Swapping side chains in a nanobody against DndE

The target is the DNA sulfur modification protein DndE from Desulfovibrionaceae.

Target sequence: MEELTIQRIPFTKDADNKLRSLKARTGITPNILCRIGFCMSLELPTEPNDVSEAEKGREINRFTLFGEYESCFLAMLAIWKKKKGSTCSLDELLIRHMNRGATSIAQSIHLFK

Starting nanobody, numbered sequentially along the chain: QVQLQESGGGLVQPGGSLRLSCAASGRSISLATMGWFRQAPGKGREFVASIRGYDGRTDYTDSVKGRFTISRDNAKNTMYLQMNNLKPEDTATYYCARARSLSNPISVEDYAHWGQGTQVTVSS

Predicted complex (target, then binder):
């Protein structure tokens, strides 16, 4: 079975900026924002785009990102991969979904002013 | 699109050293998986080394392990290949390239954006 090997999840500069702005406006920590955004990204019908051409921003430690719920989030990712038939590794898919997720949560949070 | 330009090649005696540079423009390489390939006359391009973007994991073909070191400087958007203890069989045109995804592949087909190459000649 494929295993996740990544320990620090990188965010693009753009995603990092969105997370900083959201924290400043809402008081919600980036790890919570990322968890919500990740779930929003999994709901979208498309595979998230490659991020390899973007400038790197922050990294978030895997344990900080998921806390005690890591198994649940990783199970959701694995199920998504199998359902979609993606050939990307779990490491790559996690990075893509987390980064698309940051955009997803940023687009939605403005609705809560 | 990313544009890649190699430099630092030249003529060197066996046992010598060279440092190749791969300057990138247009796109950042800070998250990219970057690789070095080489091509000797009459042969295909072969994998030399790669550096994975998200964790910096490196991979090397067996014949260069312990002699070559791949690195990057994200602030300069530049990748390097330090080549020590050079041998005549290292003579080739060296190309840098960016992988199509975040993986760490060794096949030419998995790399998209290529530089124009820099010649390394190891001869007495």
């Amino acid at each position: 079975m494929e295993e996740l090997t990544i320990q620090r999840i990188p965010f693009t500069k753009d995603a990092d900026n969105k997370l900083r702005s959201l924290k400043a406006r809402t008081g919600i920590t980036p790890n919570i924002l990322c968890r919500i955004g990740f779930c929003m990204s999994l709901e979208l019908p498309t595979e998230p785009n490659d991020v390899s051409e973007a400038e790197k921003g922050r990294e978030i430690n895997r344990f900080t990102l998921f806390g005690e719920y890591e198994s649940c989030f990783l199970a959701m990712l694995a199920i998504w991969k199998k359902k979609k038939g993606s050939t990307c590794s779990l490491d790559e898919l996690l990075i893509r979904h987390m980064n698309r997720g940051a955009t997803s949560i940023a687009q939605s949070i403005h609705l809560f002013k | 699109q990313v544009q890649l330009q190699e430099s630092g090649g030249g003529l060197v005696q066996p046992g010598g050293s060279l440092r190749l540079s791969c300057a990138a423009s247009g796109r950042s390489i800070s998250l990219a998986t970057m690789g070095w390939f080489r091509q000797a006359p009459g042969k295909g391009r072969e994998f030399v080394a790669s550096i994975r973007g998200y964790d910096g994991r490196t991979d090397y073909t067996d014949s260069v392990k312990g002699r070559f070191t791949i690195s990057r400087d994200n602030a300069k958007n530049t990748m390097y290949l330090q080549m020590n203890n050079l041998k005549p069989e290292d003579t080739a045109t060296y190309y840098c390239a960016r992988a199509r995804s975040l993986s760490n592949p060794i096949s030419v087909e998995d790399y998209a954006h290529w530089g124009q190459g820099t010649q390394v000649t190891v001869s007495s």

Every structure and binding effect described here is predicted by computer, not measured.

Problem: What does L31V+L102Y, in CDR1 and CDR3, do to the starting design?

Solution: It brings a large predicted loss and is dropped. Binder Leu31 lies against the target's Pro10, Thr12, Ser52 and Lys56, and Leu102 against its Ser52, Glu92 and Ile95. With one shortened and the other enlarged, the model cannot place the nanobody reliably. Either swap could be responsible.

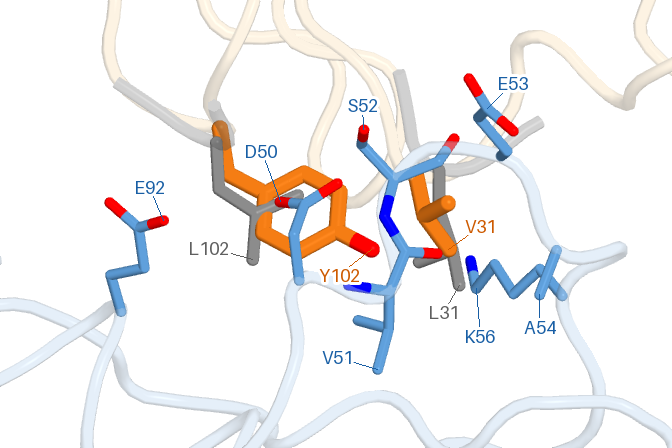
L31V+L102Y overlaid on the parent's pose near target Ser52, Lys56 and Glu92, with old side chains gray, new ones orange and target residues blue. These views use one predicted model apiece and draw its polar contacts as dashes; the text follows the consensus of the predictions, so the two can differ.

Problem: How does Y54S, in CDR2, fare?

Solution: It scores far below the parent, which stays. Binder Tyr54 covers the target's Ile6, Pro10, Asp91 and Ile95 and hydrogen-bonds to Asp91. Serine leaves no dependable pose, probably because it offers a hydroxyl without the ring's reach or greasy surface.

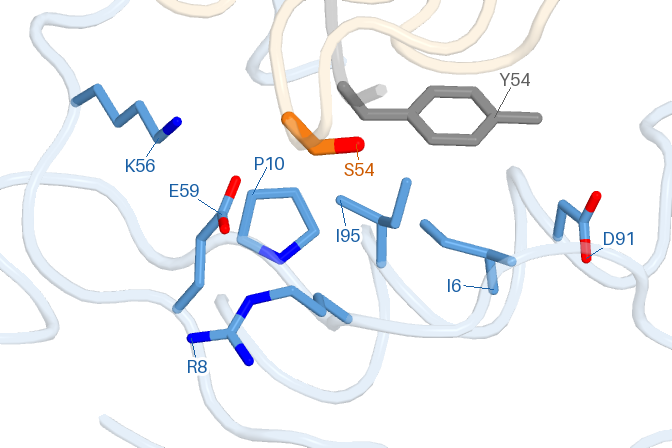
Y54S with target Ile6, Pro10, Asp91 and Ile95.

Problem: What follows from L31F, in CDR1?

Solution: The predicted effect is negative, so leucine stays. The ring keeps leucine's target contacts and adds Phe11, Val51 and Ala54, but binder Arg72 now sits near the target's Lys56. Repulsion between those positive charges, or crowding, may outweigh the added surface.

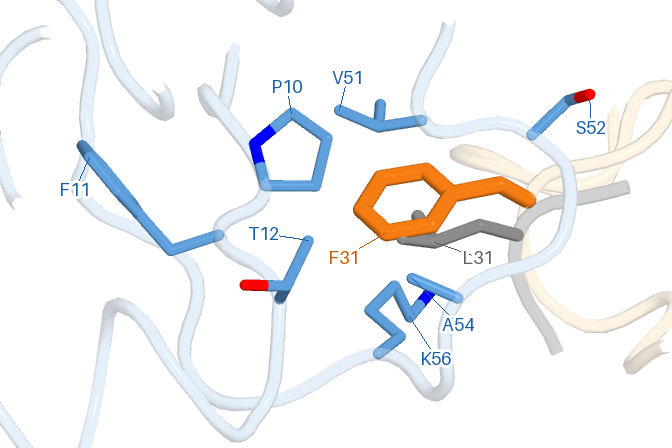
L31F with target Pro10, Phe11, Val51 and Lys56.

Problem: Where does I29L+S30E+R98H, spanning CDR1 and CDR3, land?

Solution: It comes out ahead in the prediction and becomes the parent. Binder Glu30 trades serine's hydrogen bond to the backbone of target Lys56 for a salt bridge with that lysine. Leu29 grazes the target's Glu53. His98 hydrogen-bonds to Glu53, giving up arginine's salt bridge there and its bond to target Ser52. The new charge pair may help, but no swap is isolated.

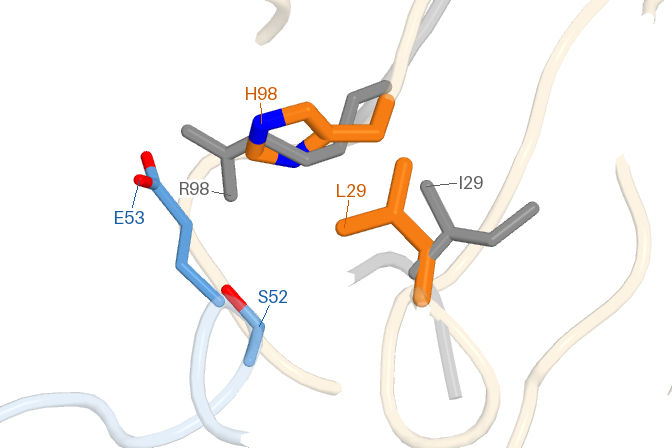
I29L and R98H with target Ser52 and Glu53.

Problem: What happens with H98K, in CDR3?

Solution: This step is a predicted gain and is carried forward. Lysine restores the salt bridge with target Glu53 and the hydrogen bond to target Ser52, although binder Glu30 loses its salt bridge. A full positive charge probably suits this acidic loop better than mostly neutral histidine.

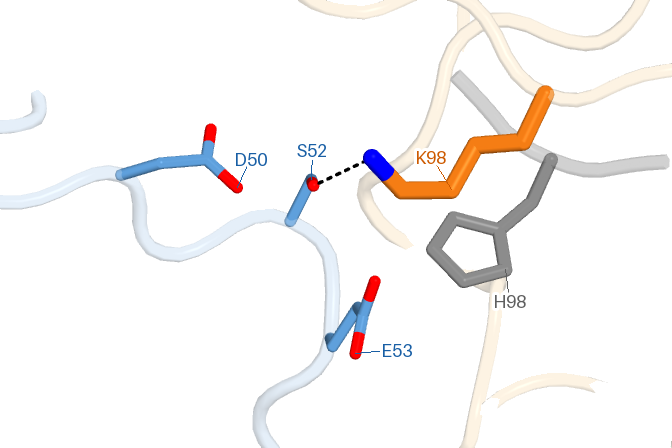
H98K with target Asp50, Ser52 and Glu53.

Problem: How does M34L+S101K, in CDR1 and CDR3, compare?

Solution: It scores above the parent and replaces it. Binder Ser101 only brushed the target's Glu92, whereas the longer lysine hydrogen-bonds to target Thr87 and rests against Cys88. Binder Lys98 adds a salt bridge with target Asp50, while Leu102 leaves target Ser52 and Ile95. Position 34 makes no steady contact either way, so Lys101 is the likelier contributor, though an indirect role for Leu34 remains possible.

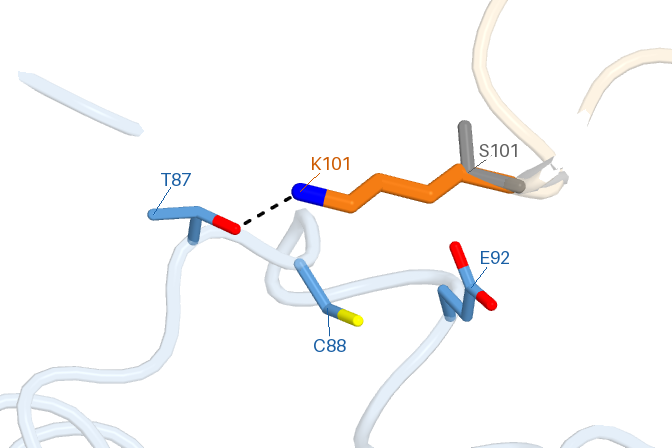
S101K with target Thr87, Cys88 and Glu92.

Problem: What does E30L+Y54F+R57K, across CDR1 and CDR2, bring?

Solution: The model finds it much less likely to bind, and the parent stays. Binder Leu30 still meets target Lys56 but has no complementary charge, Phe54 cannot hydrogen-bond to target Asp91, and Lys57 merely skims target Thr5. Binder Lys98 also loses target Asp50. Weaker polar pairing may explain the drop, despite a new salt bridge from binder Arg52 to Asp91.

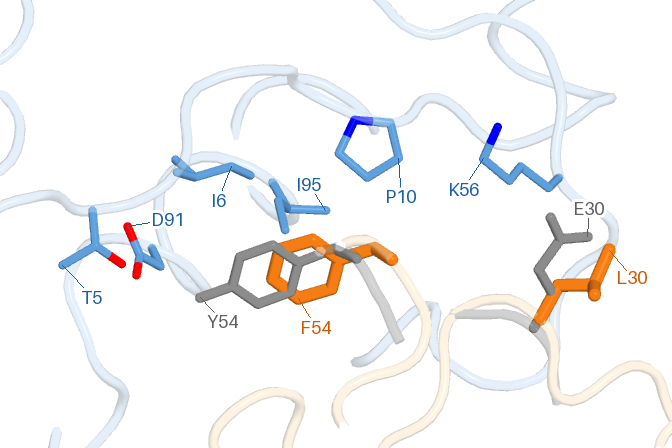
E30L and Y54F with target Ile6, Lys56, Asp91 and Ile95.

Problem: And S103W, in CDR3?

Solution: The predicted effect is strongly negative, so serine stays. Both side chains only graze the target's Glu92, but binder Lys98 loses its salt bridge with target Asp50. The bulky ring may disturb CDR3, though the contacts hardly explain so large a fall.

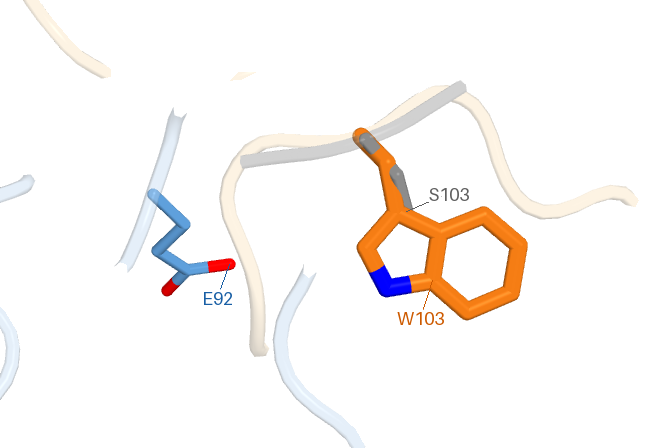
S103W with target Glu92.

Problem: What comes of L102K, in CDR3?

Solution: It falls far behind in the prediction and is discarded. Binder Leu102 rests on the target's Glu92 and hydrogen-bonds to it through the backbone. Lysine, despite its opposite charge, holds no steady target contact. Salt bridges form elsewhere, but the Tyr54 bond to target Asp91 and the Lys98 bridge to target Asp50 disappear. Leucine may help seat the loop in a way lysine cannot.

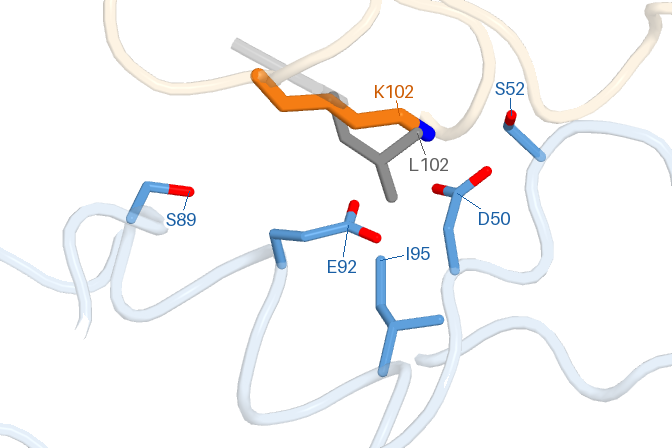
L102K with target Ser52, Glu92 and Ile95.

Problem: How does L29E+E30R+R52K, in CDR1 and CDR2, turn out?

Solution: A large predicted loss leaves the parent in place. In the parent, binder Leu29 is near target Glu53, Glu30 lies against target Lys56, and Arg52 brushes target Thr5 and Asp91. The variant has no trustworthy pose. The first two swaps would each put like charges together, a plausible but unproven cause.

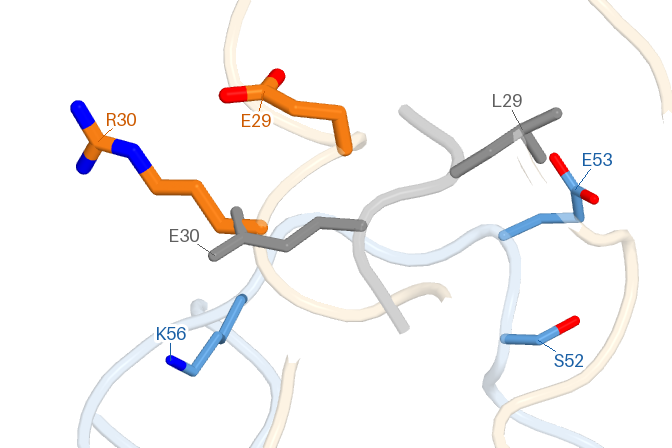
L29E and E30R with target Ser52, Glu53 and Lys56.

Problem: What is the effect of L31V+L102S, in CDR1 and CDR3?

Solution: It scores far below the parent and is set aside. Both swaps trim a binder leucine, one against target Pro10, Ser52 and Lys56, the other against target Glu92, and the placement becomes uncertain. Valine may be too short, but it is never tested alone.

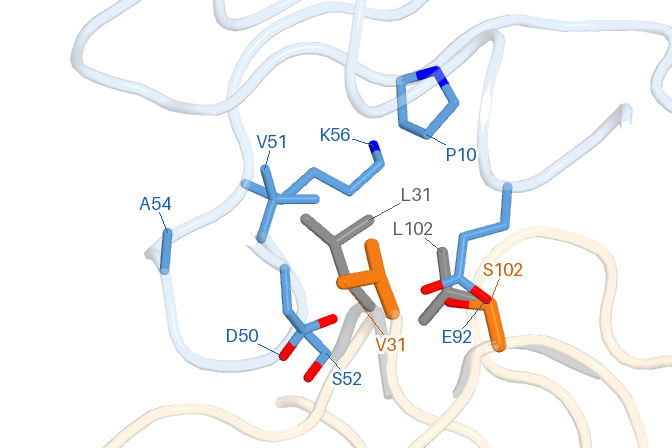
L31V+L102S overlaid on the parent's pose, with target Pro10, Ser52, Lys56 and Glu92.

Problem: Where does A32S+R57L+S103Y, with a swap in each CDR, end up?

Solution: It is less likely to bind, by the model, and is not kept. Binder Ser32 gains a hydrogen bond to the backbone of target Ser52, Leu57 makes no steady contact, and Tyr103 only skims target Glu92. As with tryptophan at 103, binder Lys98 loses target Asp50, which may cost more than the new bond supplies.

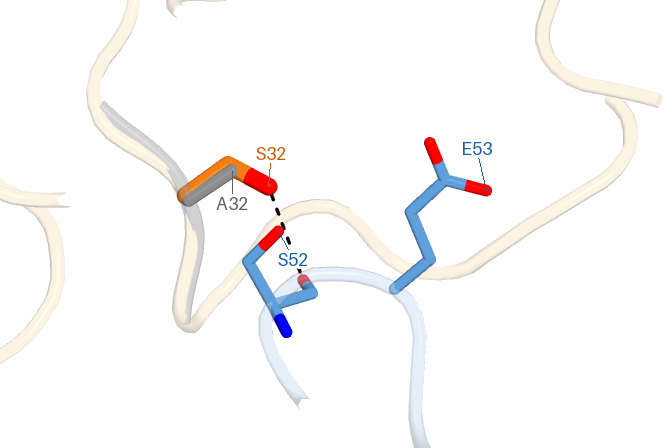
A32S with target Ser52 and Glu53.

Problem: What about L29V+L31Y+Y54D, in CDR1 and CDR2?

Solution: The predicted loss is large, and the parent stays. No reliable pose emerges. Binder Asp54 would remove the ring from target Ile6, Pro10 and Ile95 and bring negative charge toward target Asp91. That seems unfavorable, though the bulkier Tyr31 or shorter Val29 may contribute.

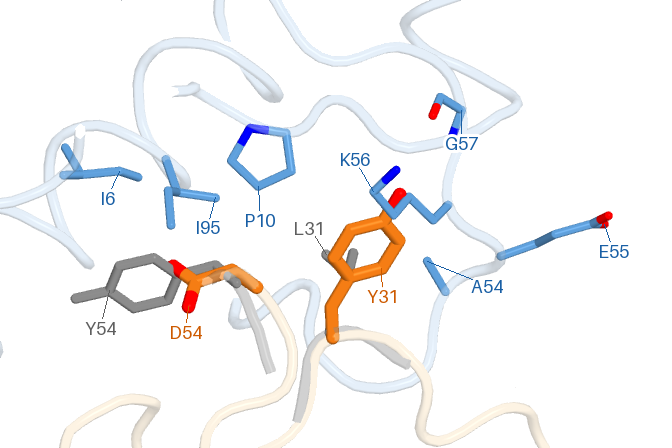
L31Y and Y54D overlaid on the parent's pose, with target Ile6, Pro10, Lys56 and Ile95.

Problem: How does S28H+R52S+Y54F, in CDR1 and CDR2, perform?

Solution: It comes out far behind in the prediction and is dropped. Binder His28 settles against target Glu55, but the new serine at 52 makes no steady contact, and Phe54 loses target Pro10 and the hydrogen bond to Asp91. Binder Lys98 lets go of target Asp50, and Lys101 of Thr87 and Cys88. These losses probably add up.

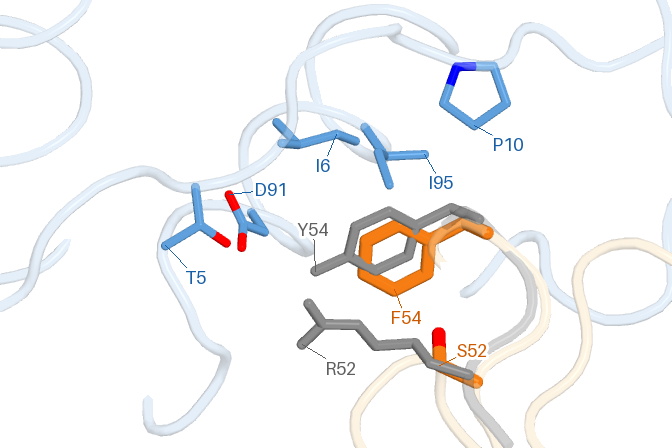
R52S and Y54F with target Thr5, Pro10 and Asp91.

Problem: What does K98R, in CDR3, do?

Solution: The variant is much less likely to bind, by the model, so lysine stays. Arginine keeps the target's Ser52 and Glu53 but misses Asp50. Binder Lys101 loses target Thr87 and Cys88, and framework Val2 leaves Glu53. The charge is unchanged, so arginine's broader tip may be shifting the fit.

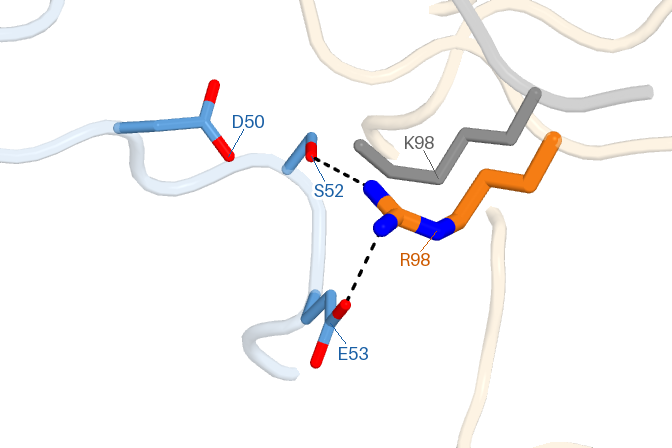
K98R with target Asp50, Ser52 and Glu53.

Problem: And the CDR3 combination K98R+K101S+L102F?

Solution: The predicted effect is strongly negative, and the parent stands. Here binder Arg98 does bridge target Asp50, so that bridge alone is not enough. Ser101 gives up target Thr87 and Cys88. Phe102 spreads over target Val51, Ser52, Glu92 and Ile95 but loses the backbone hydrogen bond to Glu92. Broader contact apparently does not replace these specific links.

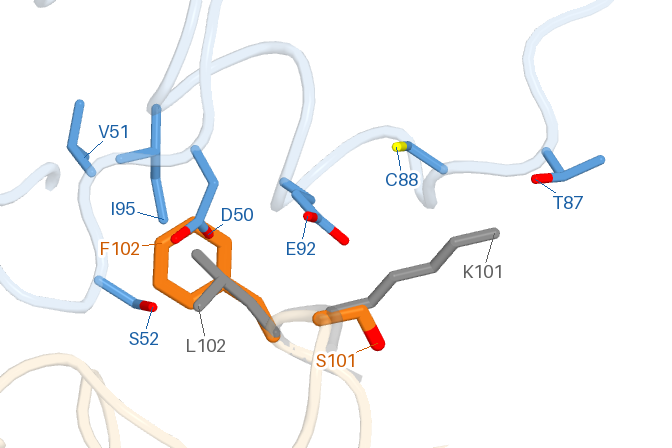
K101S and L102F with target Val51, Thr87, Cys88 and Glu92.

Problem: What results from Y54F+L102A, in CDR2 and CDR3?

Solution: It scores far below the parent and is not adopted. Binder Ala102 keeps leucine's links to target Glu92. Phe54 keeps tyrosine's neighbors but loses the hydrogen bond to target Asp91, which binder Arg52 now bridges. The missing hydroxyl is a suspect, since every Y54F variant falls sharply, but that swap always comes with others.

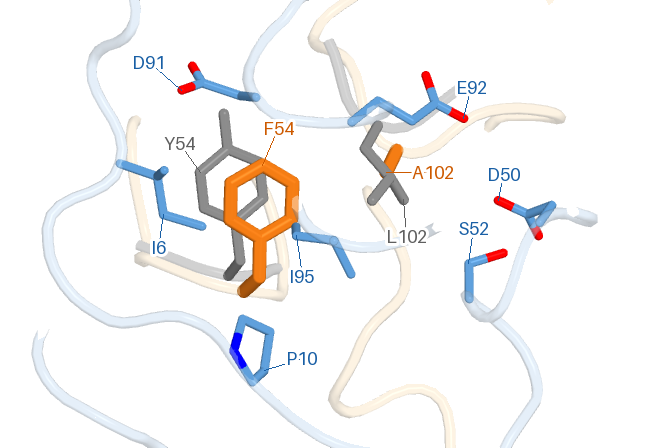
Y54F+L102A with target Ile6, Asp91, Glu92 and Ile95.

The best design carries I29L+S30E+M34L+R98K+S101K. It scores far above the start, and its predicted interface is confident.

Final sequence: QVQLQESGGGLVQPGGSLRLSCAASGRSLELATLGWFRQAPGKGREFVASIRGYDGRTDYTDSVKGRFTISRDNAKNTMYLQMNNLKPEDTATYYCAKARKLSNPISVEDYAHWGQGTQVTVSS

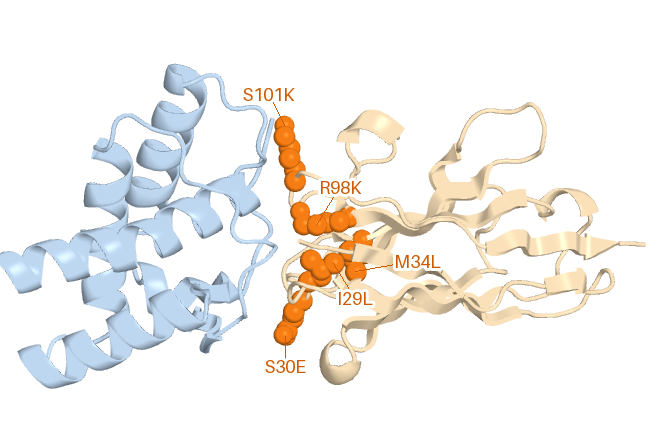
The final complex, with the target pale blue, the binder pale orange and side chains that differ from the start as orange spheres.

What does this target want? The predictions favor tyrosine at binder position 54, with its ring on target Ile6, Pro10 and Ile95 and a hydrogen bond to Asp91. They favor lysine at 98 for the target's Asp50, Ser52 and Glu53, with binder Val2, Arg27 and His113 also meeting Glu53, and lysine at 101 to reach target Thr87 and Cys88. Medium-sized leucines suit position 31, against target Pro10, Ser52 and Lys56, and position 102, against target Glu92. Glutamate at 30, beside target Lys56, is favored more tentatively.

The predictions count against shrinking Tyr54, replacing Lys98 with arginine, putting lysine at 102, adding bulky rings at 31 or 103, and bringing like charges together. Extra contact seems to be a poor trade when it displaces an established hydrogen bond or salt bridge.